# Fitting a nanobody to a protein adenylyltransferase

How can one binder satisfy a surface that is both oily and charged? This site on a protein adenylyltransferase from Methanomicrobiales mixes leucines and isoleucines with acidic, basic and polar groups. Covering hydrocarbon is generally favorable, but any polar group buried along with it needs a partner to replace the water it loses.

Target sequence: MTESQSIKEDVLAKLKVHLPELRERFGIETIGIFGSVSRGEDRPESDVDVLYTFRPGESTLANLVSLGAYLEELFGRKVDLIAERSLSPYIRSEVIAEVVMI

Starting nanobody: QVKLEESGGGLVQAGGSLRLSCAASGSTSGIYNMGWFRQAPGKEREFVADIILMRGRTYYADSVKGRFTIYRDNYKNTVYLQMNSLKPEDTAVYYCNAWDLVTDEHYWGQGTQVTVSS

This is the structural model for those sequences.
């Protein structure tokens, strides 16, 4: 019962459907999920942890804020946006080990 | 374009505490995250802790989890590293680091020495 309550597959399906708009409107190069949702261990109050990169020239605070708002509306959950380039090599390897990229 | 100034290092006995500070000045509006690295003599610089400024999400190296806490002061572009239960193995020069999301530039402080004696 509790495993069937995870939003993992819903989030992944929504990301796949919306990927063209994410690329076009927000300048996304890559996007994926990690953390509890990617592991299917999320609770109803869990944020969706999103790992992303922007295309060159698209890395702006305006794009970041707009992307966050868009994804929160899309998932009906708080979204924690993490820029891949912000991660130290140690943390990056841990995140990459569990990330599900679209 | 961004200057990072660390402070708060010093000598402390094992089991003690210190708080490091890193103040960012200059063109700081694009800074996405700030964090701490450390380097002991003869060893490679290693990650300690990081905070993403917008939402306050933190990351820690396994060796410091539960003992160190990174946090920020939103008004002063300053991050802190509270270091508790210090061990001789924590002895190192601690460096502040920041990454500017807009320019894709990394900034480093000059470092502050932390020495933990038994």
């Amino acid at each position: 019962m509790t495993e069937s309550q995870s939003i993992k597959e819903d989030v992944l399906a929504k990301l796949k459907v919306h990927l063209p708009e994410l690329r076009e409107r927000f300048g996304i190069e890559t996007i994926g999920i990690f953390g509890s949702v990617s592991r299917g261990e999320d609770r109803p109050e869990s944020d969706v942890d999103v790992l992303y990169t922007f295309r060159p020239g698209e890395s702006t605070l305006a794009n970041l804020v707009s992307l966050g708002a868009y994804l929160e509306e899309l998932f009906g959950r708080k979204v924690d946006l993490i820029a891949e380039r912000s991660l130290s090599p140690y943390i990056r390897s841990e995140v990459i080990a569990e990330v599900v990229m679209i | 374009q961004v200057k990072l100034e660390e402070s708060g290092g010093g000598l402390v006995q094992a089991g003690g505490s210190l708080r490091l500070s890193c103040a960012a000045s200059g063109s700081t509006s694009g800074i996405y995250n700030m964090g701490w690295f450390r380097q002991a003599p003869g060893k490679e610089r290693e990650f300690v802790a990081d905070i993403i400024l917008m939402r306050g999400r933190t990351y820690y190296a396994d060796s410091v989890k539960g003992r160190f806490t990174i946090y920020r002061d939103n008004y002063k572009n300053t991050v802190y590293l509270q270091m508790n239960s210090l061990k001789p193995e924590d002895t190192a020069v601690y460096y502040c680091n920041a990454w500017d999301l807009v320019t894709d530039e990394h900034y480093w402080g000059q470092g502050t020495q932390v020495t933990v004696s038994s």

Both chains are numbered sequentially, without an antibody numbering scheme. Nothing here is measured in a lab: every structure and outcome is a computer prediction. Each mutant is built from and compared with the current lead, initially the starting nanobody. Replacements always refer to the binder.

## CDR1 and CDR2 near target Ser86

What does N33A + V102S do? Asn33 in CDR1 lies against target Ser86 and hydrogen-bonds to its backbone, while Val102 in CDR3 only grazes target Ser59. The mutant comes out far behind in the prediction, with no reliable binding arrangement. Alanine cannot make asparagine's side-chain hydrogen bond, a plausible cause, although the two replacements are not tested separately.

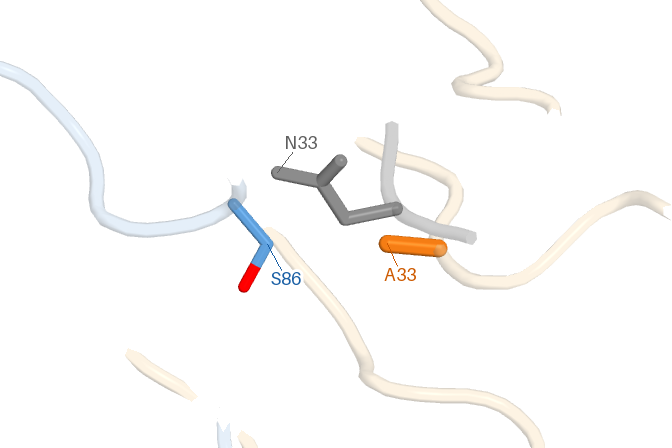
N33A beside target Ser86, with the old side chain gray, the new one orange and the target blue. Only one of the repeated predictions is pictured each time, with dashes for its possible hydrogen bonds; the text goes by what most predictions agree on, which may be fewer bonds.

How does D50N + R57W fare? In CDR2, Asp50 brushes target Ser86. Arg57 rests on target Phe34, Asp80 and Ile82 and forms salt bridges with Asp49 and Asp80. This is a much poorer predicted binder, and its placement is uncertain. Tryptophan cannot pair with two carboxylates, though neutralizing Asp50 may also matter.

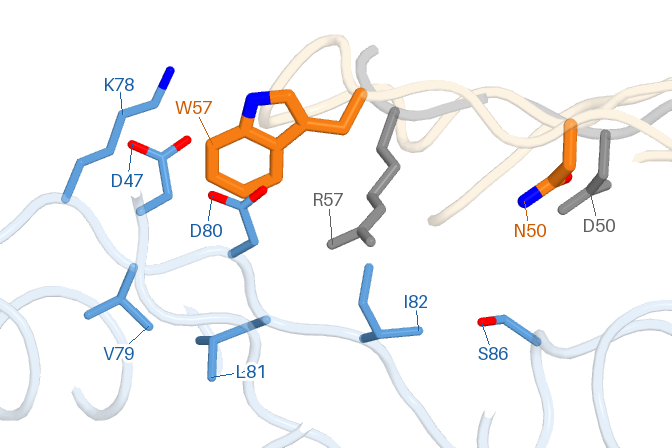
D50N + R57W near target Asp80, Ile82 and Ser86.

## CDR3 and CDR1 between target Ser59 and Ser86

What follows from L101T? Leu101 in CDR3 sits against target Ser59 and Thr60, and its backbone hydrogen-bonds to Ser59. The prediction puts the mutant far behind, without a trustworthy complex. Threonine keeps the backbone groups, so its shorter, more polar, beta-branched side chain probably fits less well or disturbs the loop.

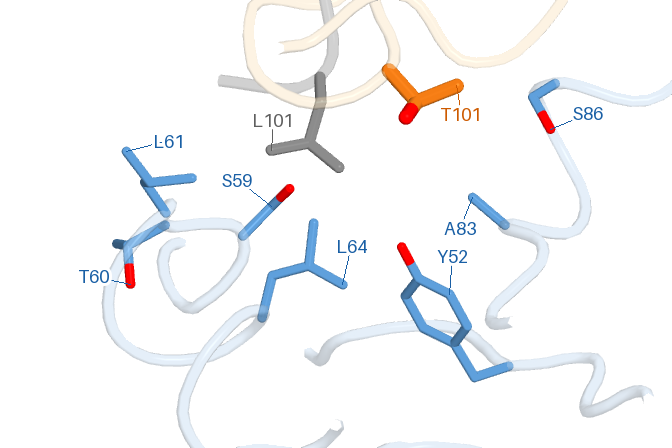
L101T near target Ser59, Thr60 and Leu64.

What about R57N + L101W? Arg57 pairs with target Asp49 and Asp80, and Leu101 meets target Ser59 and Thr60. A much poorer predicted binder results, with no dependable orientation. Asparagine lacks arginine's reach and charge, while tryptophan may crowd the leucine's space. Either could be responsible.

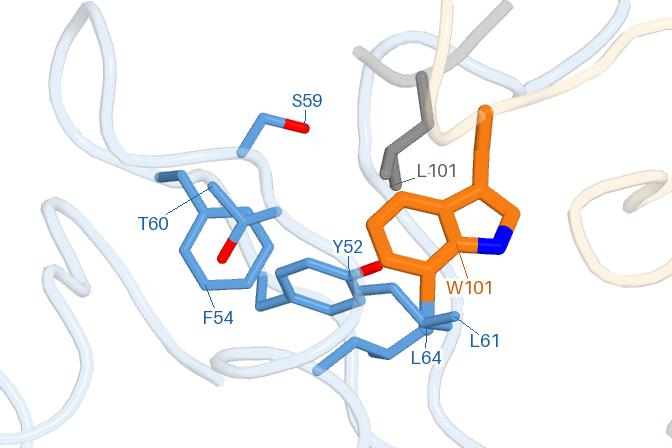
L101W near target Ser59, Thr60 and Leu61.

Where does Y32R + N33S land? Tyr32 in CDR1 contacts target Leu64, Ala83 and Ser86 and hydrogen-bonds to the backbone of Leu81 and Ala83. Asn33 bonds to the target's Ser86 backbone. The pair lands far behind in the prediction, and no convincing complex emerges. Arginine would put a charge in a largely nonpolar spot, and serine may be too short for asparagine's bond, but their effects cannot be separated.

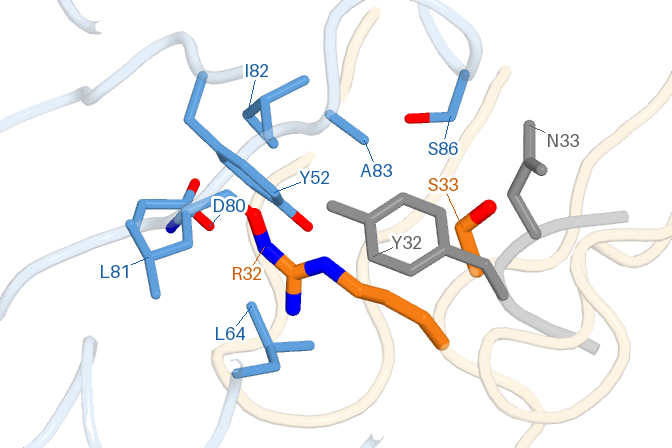
Y32R + N33S near target Leu64, Leu81, Ala83 and Ser86.

How does L101E compare? The leucine again starts out against target Ser59 and Thr60. With glutamate, the nanobody is a far poorer predicted binder and has no well-defined position. Taken with the threonine result, this suggests that the spot suits a nonpolar side chain of leucine's shape.

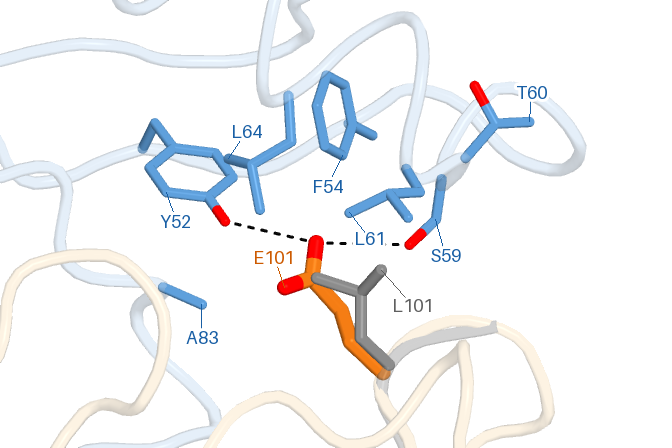
L101E near target Ser59, Thr60 and Leu64.

What is the effect of W99Q? Trp99 in CDR3 spreads across target Ala83, Arg85 and Ser86. The mutant comes out far behind in the prediction, leaving its contacts unknown. This single replacement points to the tryptophan itself: flexible, polar glutamine probably cannot supply the broad, flat surface of an indole ring.

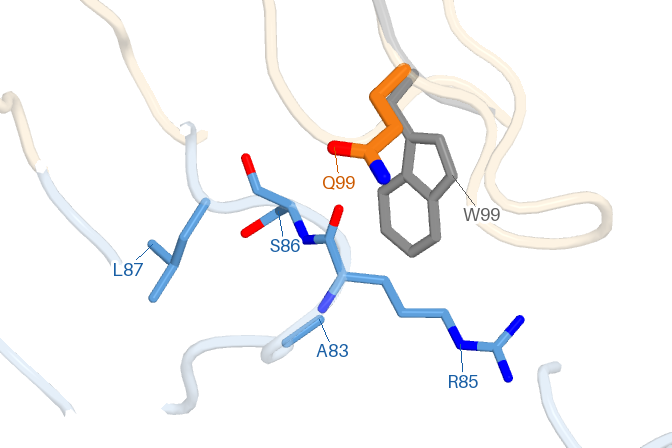
W99Q laid onto the earlier design's pose, near target Ala83, Arg85 and Ser86.

## Around target Ile82 and Leu61

What happens with G30S + I52Y? Gly30 in CDR1 has no consistent target contact, and Ile52 in CDR2 leans on target Ile82. The mutant is a better predicted binder and becomes the current lead. Ser30 now meets target Leu61. Binder Tyr52 keeps the Ile82 contact, reaches target Ser86 and hydrogen-bonds to it, including to its backbone.

Elsewhere, binder Leu101 trades target Thr60 for Leu64, and binder Asp104 presses closer to target Arg85. Binder Asn33 and Tyr59 lose their packing against target Ser86 and Leu87, respectively. The ring may fill its space better, but Ser30 could share the credit.

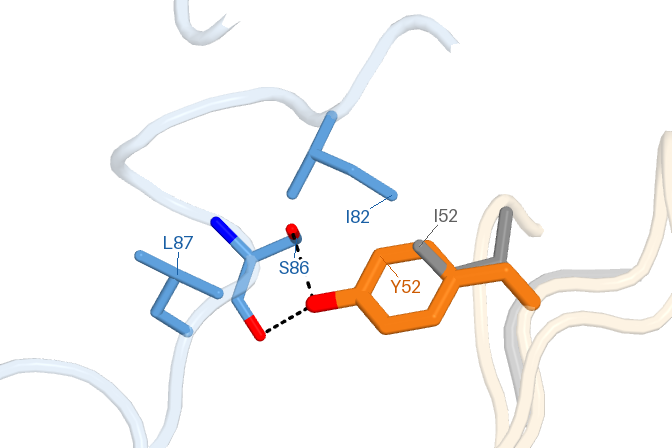
I52Y near target Ile82, Ser86 and Leu87.

How does Y52N turn out? Binder Tyr52 covers target Ile82 and both touches and hydrogen-bonds to Ser86. The prediction places this mutant far behind, with no credible arrangement. Asparagine can form hydrogen bonds, but it is small and polar, so the likely loss is the nonpolar bulk that isoleucine and tyrosine both offer.

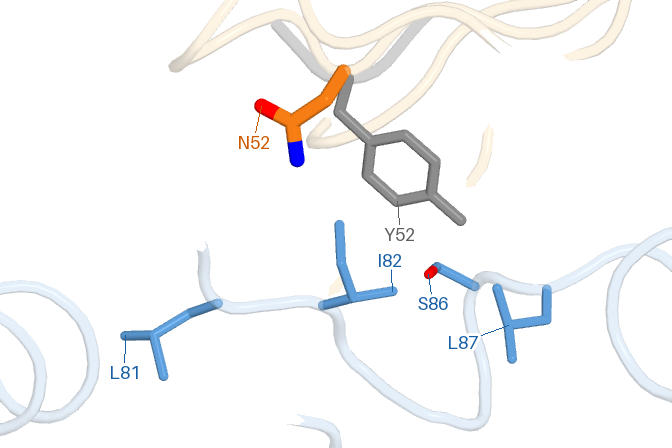
Y52N laid onto the earlier design's pose, near target Ile82 and Ser86.

What does S29E bring? Ser29 in CDR1 only skims target Leu61. The mutant comes out about level in the prediction and is not kept. Glutamate skims Leu61 just as lightly, probably leaving its charge in water.

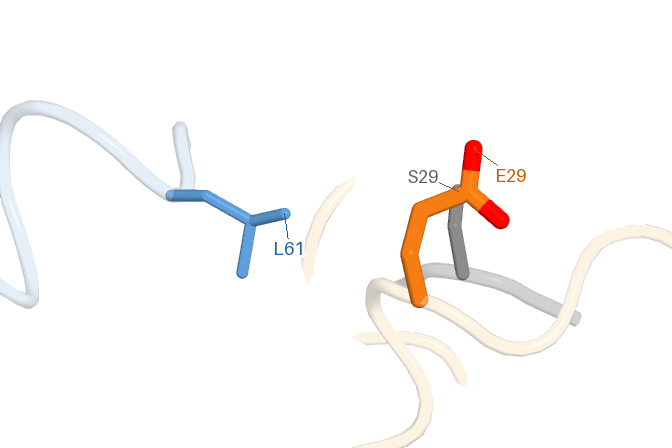
S29E beside target Leu61.

What does L101T do in the current lead? Leu101 now rests on target Leu64, still with its backbone bond to Ser59. The mutant is again a much poorer predicted binder, with no settled placement. The same outcome in two backgrounds strengthens the inference that leucine's shape and oiliness matter.

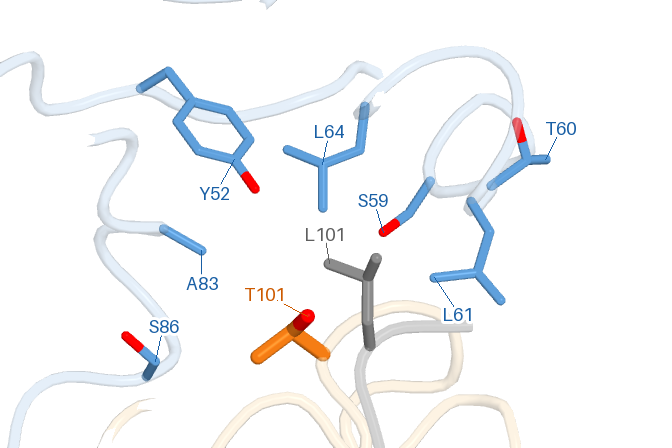
L101T laid onto the earlier design's pose, near target Ser59 and Leu64.

## Charged and aromatic contacts

How does R55L + R57N perform? Arg55 in CDR2 pairs with target Glu72 and lies along Val79 and Asp80, close to the like-charged Lys78. Arg57 touches target Phe34 and pairs with Asp49 and Asp80. The mutant falls far behind in the prediction, and its contacts cannot be assigned. Removing two positive charges from an acidic region probably outweighs any relief of repulsion from Lys78, though neither arginine is tested alone.

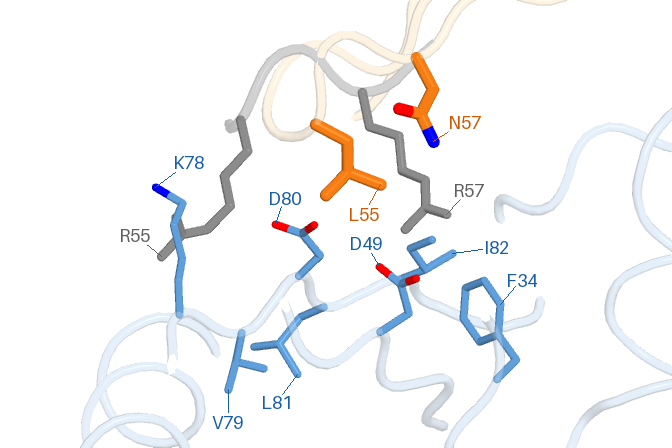
R55L + R57N near target Asp49, Lys78 and Asp80.

What comes of Y32F + H106K? Tyr32 contacts target Leu64, Ala83 and Ser86, and hydrogen-bonds to the target's Tyr52 and the backbone of its Leu81 and Ala83. His106 in CDR3 grazes target Arg85. This mutant comes out far ahead in the prediction and becomes the current lead.

Phe32 gives up those hydrogen bonds, keeps the packing and adds target Ile82. Lys106 makes no lasting target contact. Binder Arg57 regains target Ile82, while binder Asp104 loses its close packing on target Arg85. Shedding a buried hydroxyl may let the ring sit better, but an indirect contribution from Lys106 cannot be excluded.

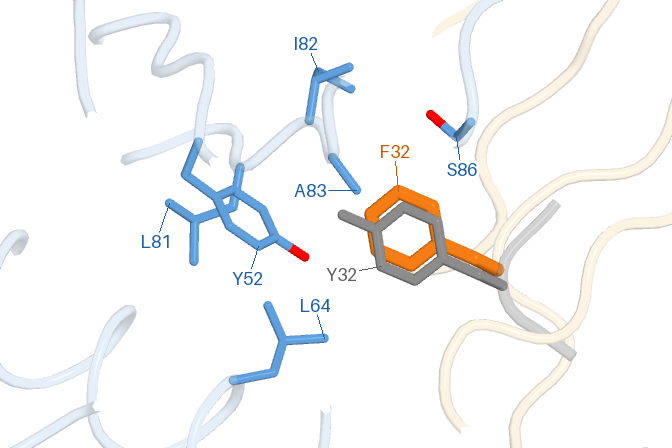
Y32F near target Tyr52, Leu64, Ile82 and Ala83.

And Y52F? Binder Tyr52 lies on target Ile82 and Ser86, with hydrogen bonds to the serine. The mutant is a better predicted binder and takes over as the current lead. Phe52 loses the Ser86 contacts and instead nestles against target Ile82 and Leu87. Only the hydroxyl is removed, which suggests that nonpolar fit is worth more here than its hydrogen bonds.

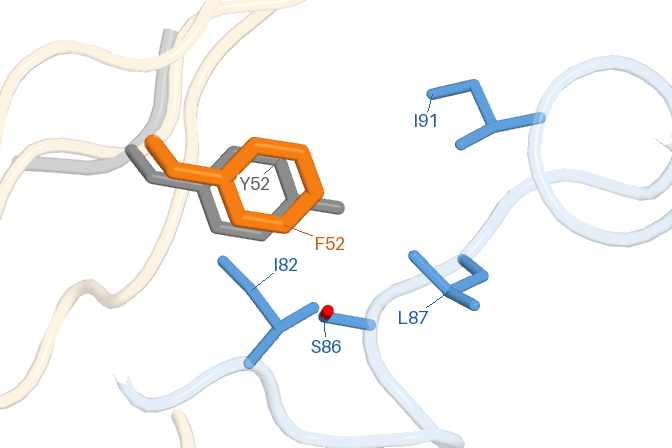
Y52F near target Ile82, Ser86 and Leu87.

What results from N33L + F52W? Asn33 bonds to the backbone of target Ser86, and Phe52 contacts target Ile82 and Leu87. The prediction leaves the mutant far behind, without a reliable complex. Leucine cannot supply the hydrogen bond, and tryptophan may be too large. Every mutant lacking Asn33 fares badly, but each carries a second replacement.

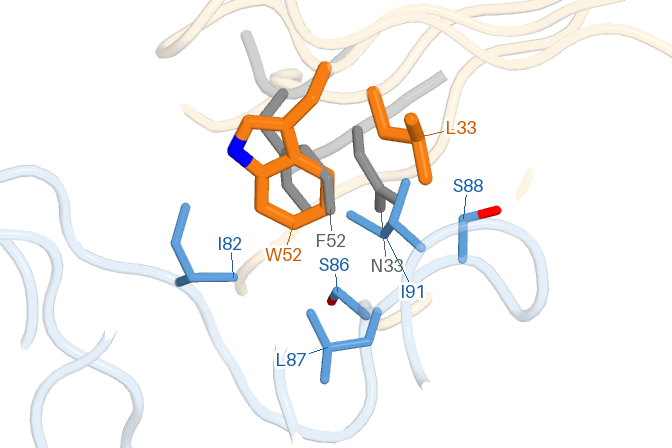
N33L + F52W near target Ile82, Ser86 and Leu87.

## Near target Leu81 and Leu61

Where does M54V + V102Y stand? Met54 in CDR2 rests on target Leu81, while Val102 brushes target Ser59, Thr60 and Leu61. It is a far poorer predicted binder, with no clear placement. Valine may fall short of Leu81, or tyrosine may crowd the edge of CDR3; the pair does not reveal which.

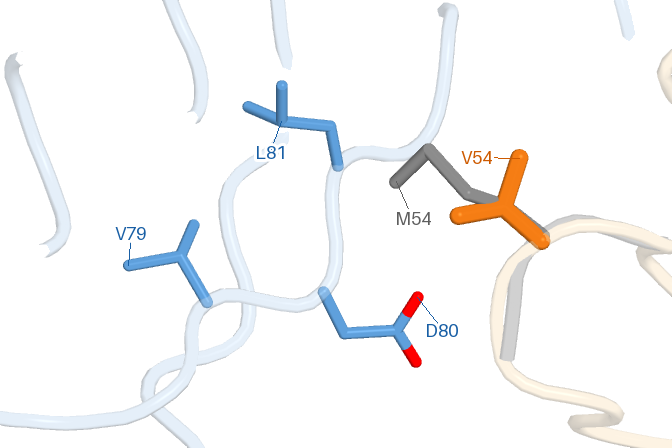
M54V laid onto the earlier design's pose, near target Val79, Asp80 and Leu81.

What does S29T do? Ser29 makes only glancing contact with target Leu61. The prediction is essentially unchanged, and the current lead stays. Threonine's contact is equally faint, which, like the glutamate result, suggests a tolerant position on the rim.

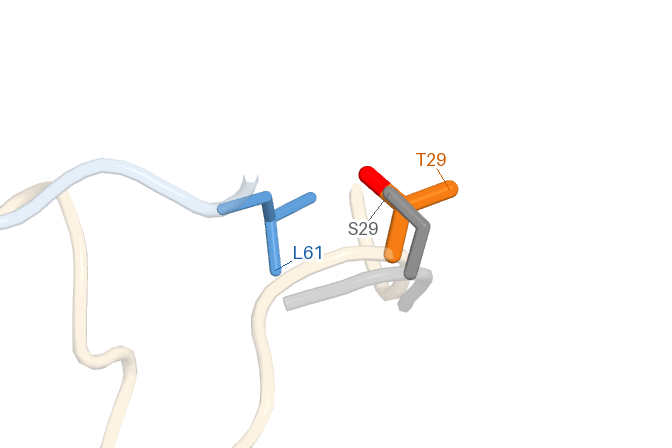
S29T beside target Leu61.

## What the target wants from a binder

The best design carries G30S + Y32F + I52F + H106K. It is a far better predicted binder than the starting nanobody, and its interface is modelled with confidence.

Best design: QVKLEESGGGLVQAGGSLRLSCAASGSTSSIFNMGWFRQAPGKEREFVADIFLMRGRTYYADSVKGRFTIYRDNYKNTVYLQMNSLKPEDTAVYYCNAWDLVTDEKYWGQGTQVTVSS

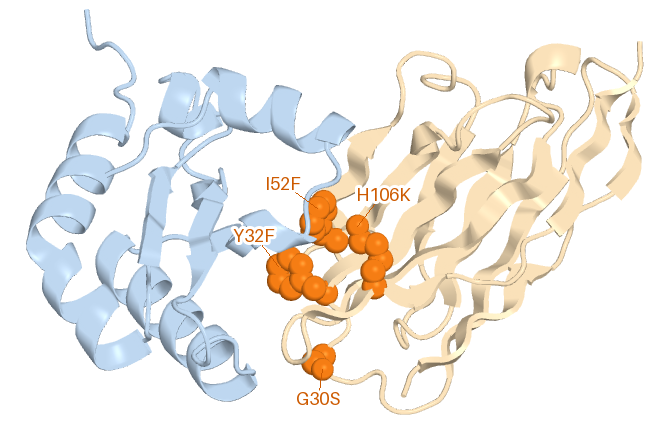
The whole final complex, with the target pale blue, the binder pale orange and side chains that differ from the start as orange spheres.

At the center, the predictions favor phenylalanine at binder positions 32 and 52, covering target Leu64, Ile82, Ala83 and Leu87. The evidence is cleanest at 52, where the hydroxyl is tested alone. They also favor the broad ring of Trp99 over target Ala83, Arg85 and Ser86, and a nonpolar Leu101 whose backbone bonds to target Ser59.

Around this core, they favor keeping Asn33 for the target's Ser86 backbone, Met54 for its Leu81, and Arg55 and Arg57 for its Asp47, Asp49 and Asp80, although that evidence comes from paired replacements. Binder Phe47 and Tyr59 against target Ile91, Asp62 bonded to target Tyr90, and Asp104 paired with target Arg85 add support that goes untested. Binder position 29 tolerates both replacements tried.

The predictions argue against smaller polar side chains at binder positions 52 and 99, threonine or glutamate at 101, and stripping positive charge from CDR2. Overall, they favor well-fitted nonpolar side chains in the middle, even at the cost of some hydrogen bonds, with complementary charges around them.